# Single replacements in a nanobody against an Acetobacterium kinase

The starting design is a 120-residue nanobody (VHH) for which modelling finds no reliable placement on its target, a kinase from Acetobacterium. The target sequence may represent one domain of that protein.

Target sequence: MALDQIKQFIESKEWPYRYTDVAELGSIDFEYLGVSYHVWEFMDDQYGVESNVKNIGKLEEFLGDYENDLIEIMKKWGE

Starting nanobody: EVQVVESGGGLVQPGGSLRLSCAASGFTLSEGNYLVGWYRQAPGNQHERVAIISKGGTTNYPDSVKGRFTISRDNAKNTGYLQMNSLKSEDTAVYYCAAILVRYGNTAYWGQGTQVTVSS

In silico complex, binder last:
Amino acid sequence: MALDQIKQFIESKEWPYRYTDVAELGSIDFEYLGVSYHVWEFMDDQYGVESNVKNIGKLEEFLGDYENDLIEIMKKWGE
Amino acid sequence: EVQVVESGGGLVQPGGSLRLSCAASGFTLSEGNYLVGWYRQAPGNQHERVAIISKGGTTNYPDSVKGRFTISRDNAKNTGYLQMNSLKSEDTAVYYCAAILVRYGNTAYWGQGTQVTVSS
């Protein structure tokens, strides 16, 4: 299931979110402290996600171990 | 209008082969960042992806069909293909093609499906 690690992380925080599936490419839209965040899986030459998790105003590409990379960023929220 | 249409389904014996086609119209596969994907659904089951190919030619298959199914695309004919070899009864399903415009949450354009029946 696409984006399972991120989905489980968001659920563990009880943040409101929506998960959608577009041809088995996962998409998550969620809210944290009134800000809308996106994690949108894509497949070009490899799997990746576009996300504004690192920078609210900019969708950036994350390749490789992208779920863990984004989770590490979000773990630092609310310290 | 943006459309994909499957063809090539039919009845085949176990161990046989079948080639499905996915003809795109109303848009050009090579002029956008489109994936072509093949999906199937047997009665009572969820849809499953059986093959996907990127614009650059990178492919992905689940273990259930790896080594038996081959996806390809012919940009000059605006058509995707699924070559299915060594067919088994468990491959019986309606097969759907999707053209997927990637990025920005992705957009899928689905065909209506073509029946593949593997039976002795």
């Amino acid at each position: 299931m696409a984006l399972d690690q991120i989905k489980q992380f968001i659920e563990s925080k009880e943040w409101p979110y929506r998960y959608t599936d577009v041809a088995e490419l996962g998409s998550i839209d969620f809210e944290y402290l009134g800000v809308s965040y996106h994690v949108w899986e894509f497949m070009d030459d490899q799997y990746g996600v576009e996300s504004n998790v690192k920078n609210i105003g900019k969708l950036e590409e994350f390749l490789g171990d992208y779920e863990n990379d984004l989770i590490e960023i979000m773990k630092k929220w609310g310290e | 209008e943006v459309q994909v249409v499957e063809s090539g389904g039919g009845l085949v014996q176990p161990g046989g082969s079948l080639r499905l086609s996915c003809a795109a119209s109303g848009f050009t596969l090579s002029e956008g960042n489109y994936l072509v994907g093949w999906y199937r659904q047997a009665p009572g089951n969820q849809h499953e992806r059986v093959a996907i190919i990127s614009k650059g030619g990178t492919t992905n298959y689940p273990d259930s069909v790896k080594g038996r199914f081959t996806i390809s695309r012919d940009n000059a004919k605006n058509t995707g293909y699924l070559q299915m070899n060594s067919l088994k009864s468990e491959d019986t399903a309606v097969y759907y093609c999707a053209a997927i415009l990637v990025r920005y949450g992705n957009t899928a354009y689905w065909g209506q499906g073509t029946q593949v029946t593997v039976s002795s």

All structures are predicted, and every outcome comes from scoring the modelled interface, not from measurement. Residues are numbered sequentially along each chain, not by an antibody scheme. Each design makes one replacement in the reference, which is the best design up to that point.

## 1. Y104G

Y104G, in CDR3, ranks better than the starting design and becomes the reference. The nanobody now takes a defined position, with the backbone of Gly104 hydrogen bonded to target Glu50. Glycine's small size or flexibility probably lets the loop approach more closely than tyrosine allows.

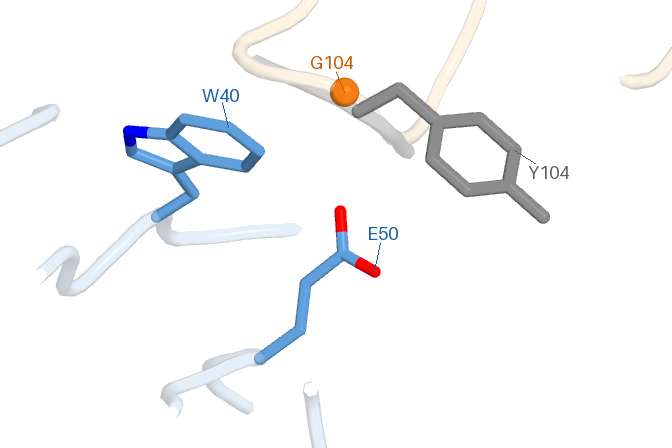
Y104G is shown with target Trp40 and Glu50, with the old side chain in gray, the new residue in orange and target residues in blue. Only one of the repeated predictions is pictured each time, with dashes for its possible hydrogen bonds; the description keeps to bonds found in a majority of the models.

## 2. R103E

R103E brings a large predicted loss. In the reference, Arg103 of CDR3 forms salt bridges with target Asp44 and Glu61 and lies against Phe42 and Glu50. With glutamate, the nanobody cannot be placed reliably, most likely because this acidic patch repels the reversed charge.

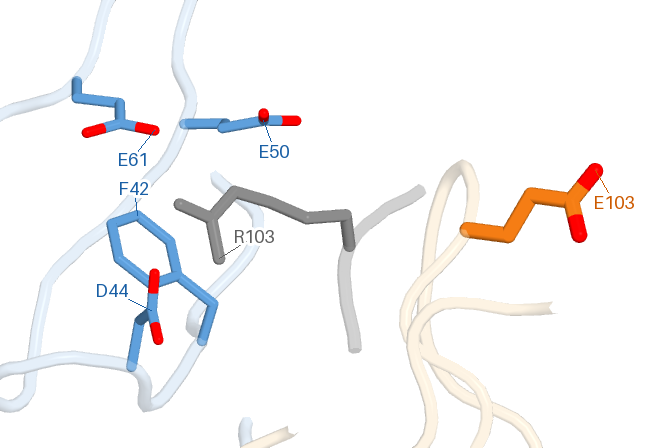
R103E is shown with target Phe42, Asp44, Glu50 and Glu61.

## 3. S54N

The CDR2 replacement S54N is inferior by the score. Ser54 rests against target Asp44 and hydrogen bonds to its backbone, whereas the asparagine design has an uncertain orientation. Asparagine is also polar, but it may be too long to make the same bond.

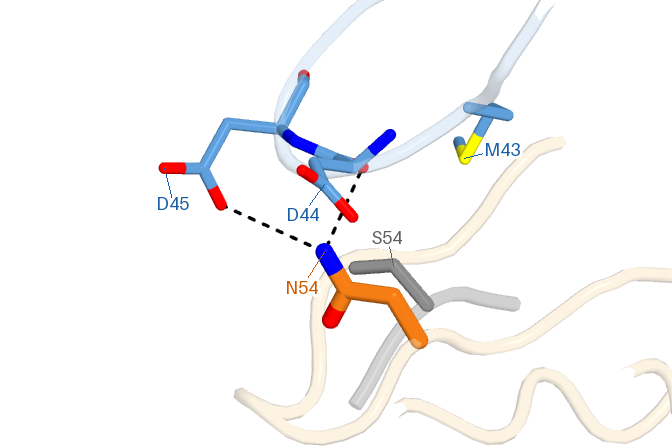
S54N appears beside target Met43, Asp44 and Asp45.

## 4. A108S

A108S, in CDR3, ranks far worse. Ala108 only grazes target Val22 and Ala23, yet serine leaves no dependable complex. A hydroxyl may be unwelcome beside these nonpolar residues, but such light contacts do not explain the size of the loss.

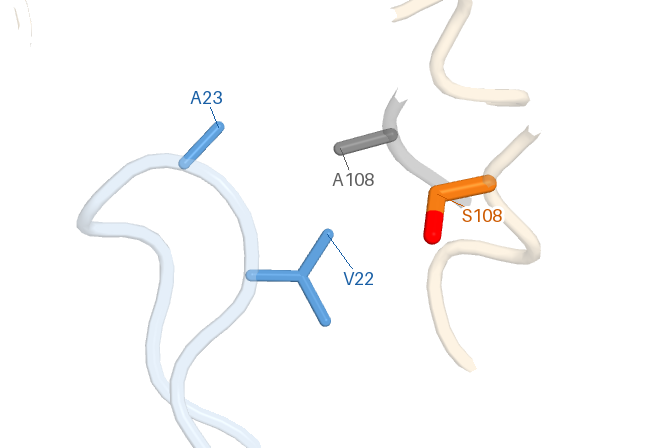
A108S is drawn with target Val22 and Ala23.

## 5. N60D

The predicted effect of N60D is positive, and this CDR2 replacement is carried forward. Asn60 makes only marginal contact with target Met43 and Tyr47. Asp60 sits against Tyr47 and hydrogen bonds to it, while binder Ser54 gains contact with target Met43. The carboxylate is plausibly a better acceptor than the amide for the tyrosine hydroxyl.

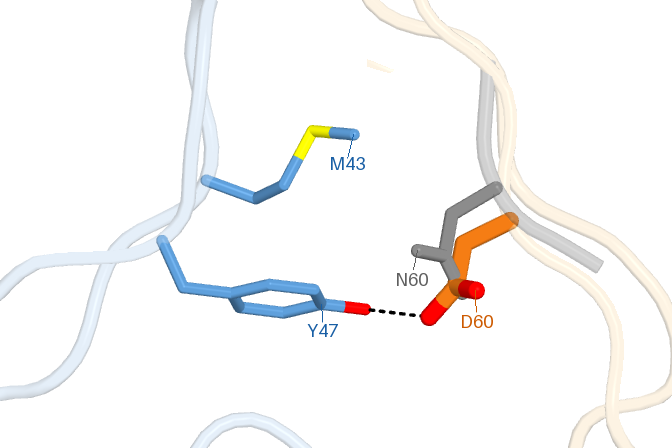
N60D is shown with target Met43 and Tyr47.

## 6. D60W

D60W is expected to give a weaker binder than the new reference. Tryptophan still lies against target Tyr47 but loses the hydrogen bond. Binder Ser54 and Thr58 both lose contact with target Met43, and a new hydrogen bond from Thr58 to target Asp45 apparently does not compensate.

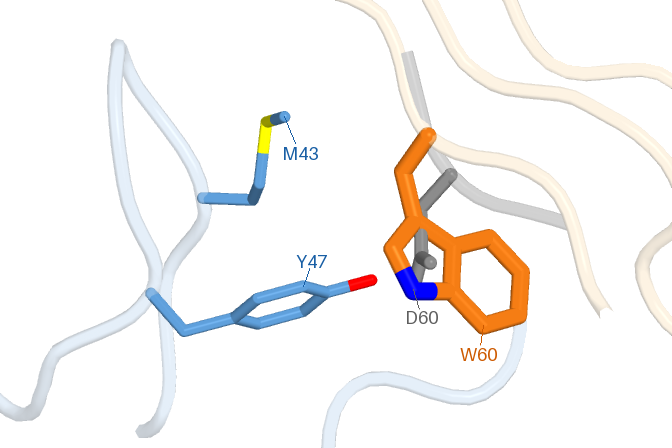
D60W appears with target Met43 and Tyr47.

## 7. G104P

G104P is far inferior by the score. The backbone hydrogen bond from Gly104 to target Glu50 disappears along with any reliable placement. Proline has no backbone NH to donate and restricts the loop's shape, and either property could account for the result.

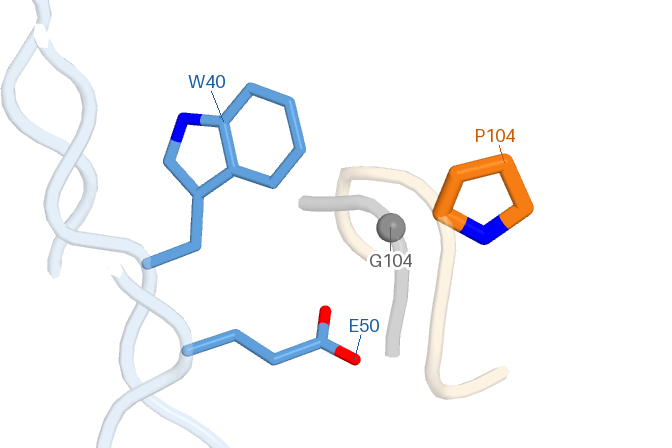
G104P is drawn with target Trp40 and Glu50.

## 8. G104V

A large predicted loss follows from G104V. Valine has a backbone NH that could in principle bond to target Glu50 as glycine does, but no settled complex emerges. Its side chain branches close to the backbone and may disfavor the required loop conformation.

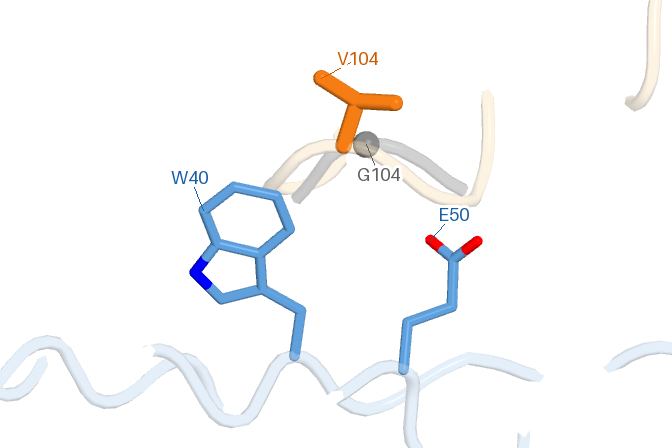
G104V is shown beside target Trp40 and Glu50.

## 9. G104M

G104M ranks worse, so glycine stays. Met104 preserves the backbone hydrogen bond to target Glu50 and adds contact with target Leu59. A flexible, unbranched side chain seems easier to accommodate than valine, proline or tyrosine, although the loop appears to fit best with none.

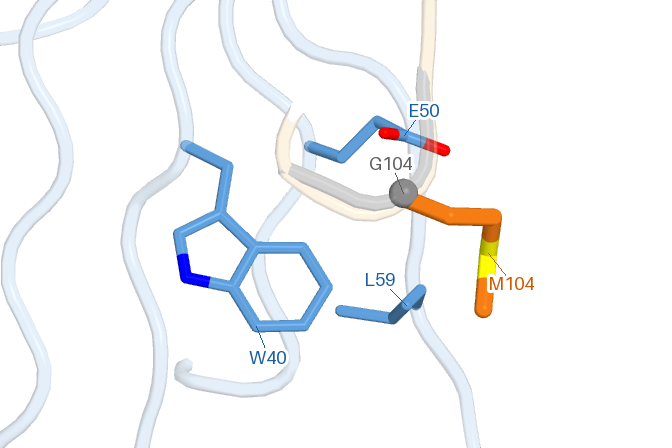
G104M appears with target Trp40, Glu50 and Leu59.

## 10. S54W

The predicted effect of S54W is strongly negative. Ser54 fits against target Met43 and Asp44 and bonds to the Asp44 backbone, while the tryptophan design lacks a clear binding position. The indole ring is probably too bulky for this close approach.

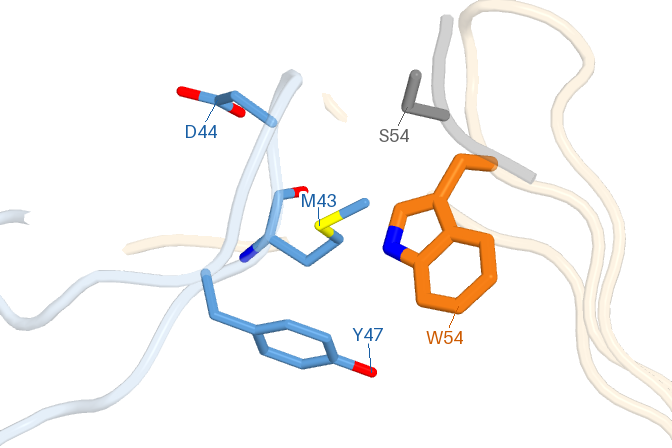
S54W is drawn with target Met43, Asp44 and Tyr47.

## 11. S54K

With S54K, the nanobody is expected to be a much weaker binder. Serine's contacts with target Met43 and Asp44 give way to an uncertain placement. A positive charge might seem suited to the nearby aspartates, but the fit of a short hydroxyl side chain appears to matter more.

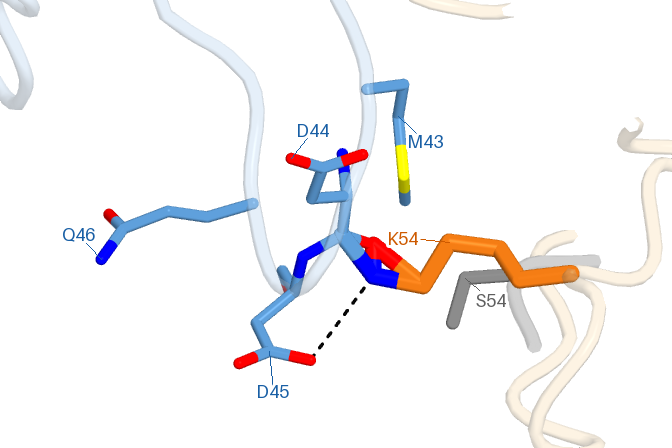
S54K is shown with target Met43, Asp44, Asp45 and Gln46.

## 12. N106I

N106I, in CDR3, produces a large predicted gain and becomes the reference. Asn106 contacts target Val22 and Leu25 and hydrogen bonds to the backbone of Glu41. Isoleucine gives up that bond and nestles among Val22, Leu25, Trp40 and Glu41, a largely hydrophobic patch that probably prefers a nonpolar partner.

Shifts elsewhere may contribute. Binder Ile52 now meets target Met43, and binder Thr58 bonds to the backbone of target Asp44, while binder Asn33 loses its hydrogen bond to that aspartate.

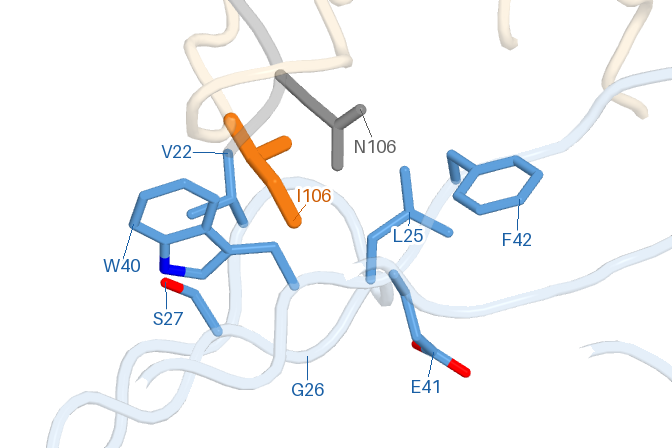
N106I appears with target residues including Val22, Leu25, Trp40 and Glu41.

## 13. G105R

G105R ranks worse than the updated reference. Gly105 of CDR3 scarcely reaches target Trp40. Arginine extends across target Arg18, Thr20, Ser27, Asp29 and Trp40, forming a hydrogen bond with Thr20 and a salt bridge with Asp29. Binder Arg103 also gains a salt bridge to target Glu50, and the binder's Ile106 backbone bonds to target Ser27.

However, the new positive charge lies close to target Arg18, and the backbone bond from binder Gly104 to Glu50 is lost. These costs presumably outweigh the added contacts.

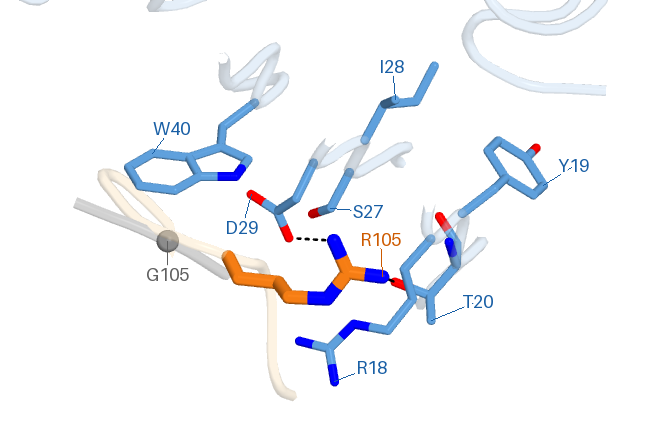
G105R is drawn with target residues including Arg18, Thr20, Ser27, Asp29 and Trp40.

## 14. I106D

I106D has a strongly negative predicted effect. Isoleucine's packing against target Val22, Leu25, Trp40 and Glu41 is lost, and no dependable arrangement replaces it. Burying a carboxylate here is likely costly, consistent with nonpolar isoleucine outranking polar asparagine.

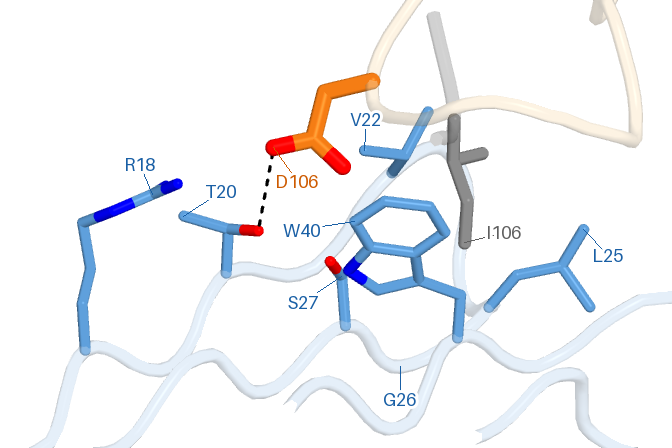
I106D is shown with target residues including Val22, Leu25 and Trp40.

## 15. R103Y

By the score, R103Y is far inferior. Arginine pairs with target Asp44 and Glu61 and rests on Phe42 and Glu50, whereas tyrosine holds no consistent contact with the target. Neighboring Gly104 also loses its bond to target Glu50. Together with R103E, this suggests that the position needs a positive charge on a long side chain.

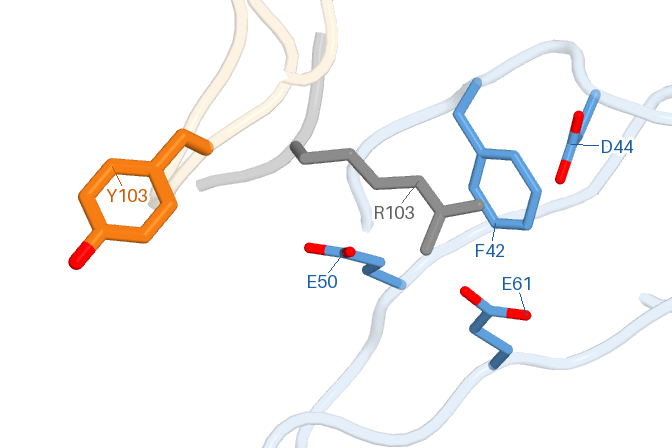
R103Y appears with target Phe42, Asp44, Glu50 and Glu61.

## 16. L35W

The CDR1 replacement L35W is expected to make a much weaker binder. Leu35 makes hydrophobic contact with target Met43, but with tryptophan the nanobody's position becomes uncertain. The larger ring may crowd the methionine or the nanobody's own loops.

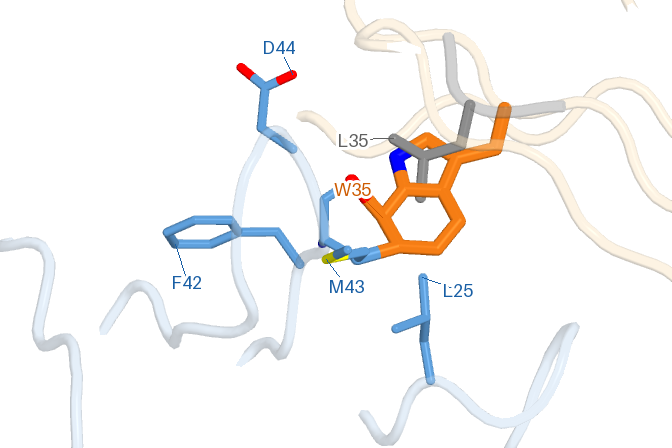
L35W is drawn with target Leu25, Phe42, Met43 and Asp44.

## 17. S54F

S54F ranks far worse. Phenylalanine cannot reproduce serine's side-chain hydrogen bonding, and the close fit against target Met43 and Asp44 gives way to a poorly defined complex. Every replacement tried here is larger than serine and ranks lower, which points to limited space.

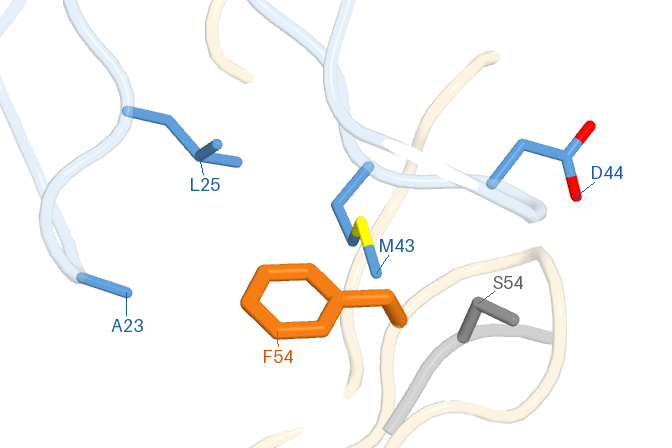
S54F is shown with target Ala23, Leu25, Met43 and Asp44.

## The final design

The best design overall is design 12, which carries Y104G, N60D and N106I. It ranks far better than the starting nanobody, and its interface is predicted with confidence.

Final nanobody: EVQVVESGGGLVQPGGSLRLSCAASGFTLSEGNYLVGWYRQAPGNQHERVAIISKGGTTDYPDSVKGRFTISRDNAKNTGYLQMNSLKSEDTAVYYCAAILVRGGITAYWGQGTQVTVSS

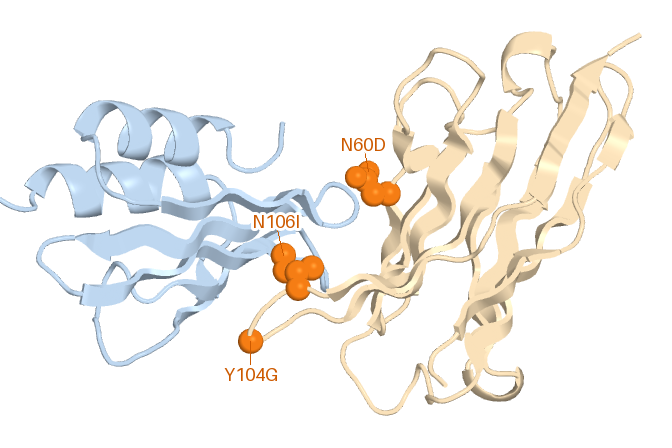
The final complex is shown with the target in pale blue, the binder in pale orange and the side chains that differ from the start as orange spheres.

## What this target wants from a binder

The modelled site consists mostly of strands, with hydrophobic surface next to acidic residues. In CDR3, the predictions favor arginine at 103 to pair with target Asp44 and Glu61, and glycine at 104 to bring the backbone up to target Glu50. They also favor nonpolar isoleucine at 106 against target Val22, Leu25 and Trp40.

In CDR2, they favor a small hydroxyl side chain at 54 for the backbone of target Asp44, and aspartate at 60 for target Tyr47. Leucine at 35 in CDR1 joins binder Ile52 and Ser54 around target Met43.

Other contacts, untested by replacement, complete the interface. Binder Thr58 meets target Asp44 and Asp45, and binder Val102 lies on target Phe42. Binder Ile100 and framework residues Tyr39, Arg49 and Trp110 engage the target loop at Ala23 and Glu24.

The predictions disfavor added bulk at 35 or 54, loss of the positive charge at 103, and every side chain tried at 104. They also count against tryptophan at 60, a polar or acidic residue at 106, and serine at 108. Extra contact, as with arginine at 105, is not favored when it brings like charges together and sacrifices the backbone hydrogen bond to target Glu50.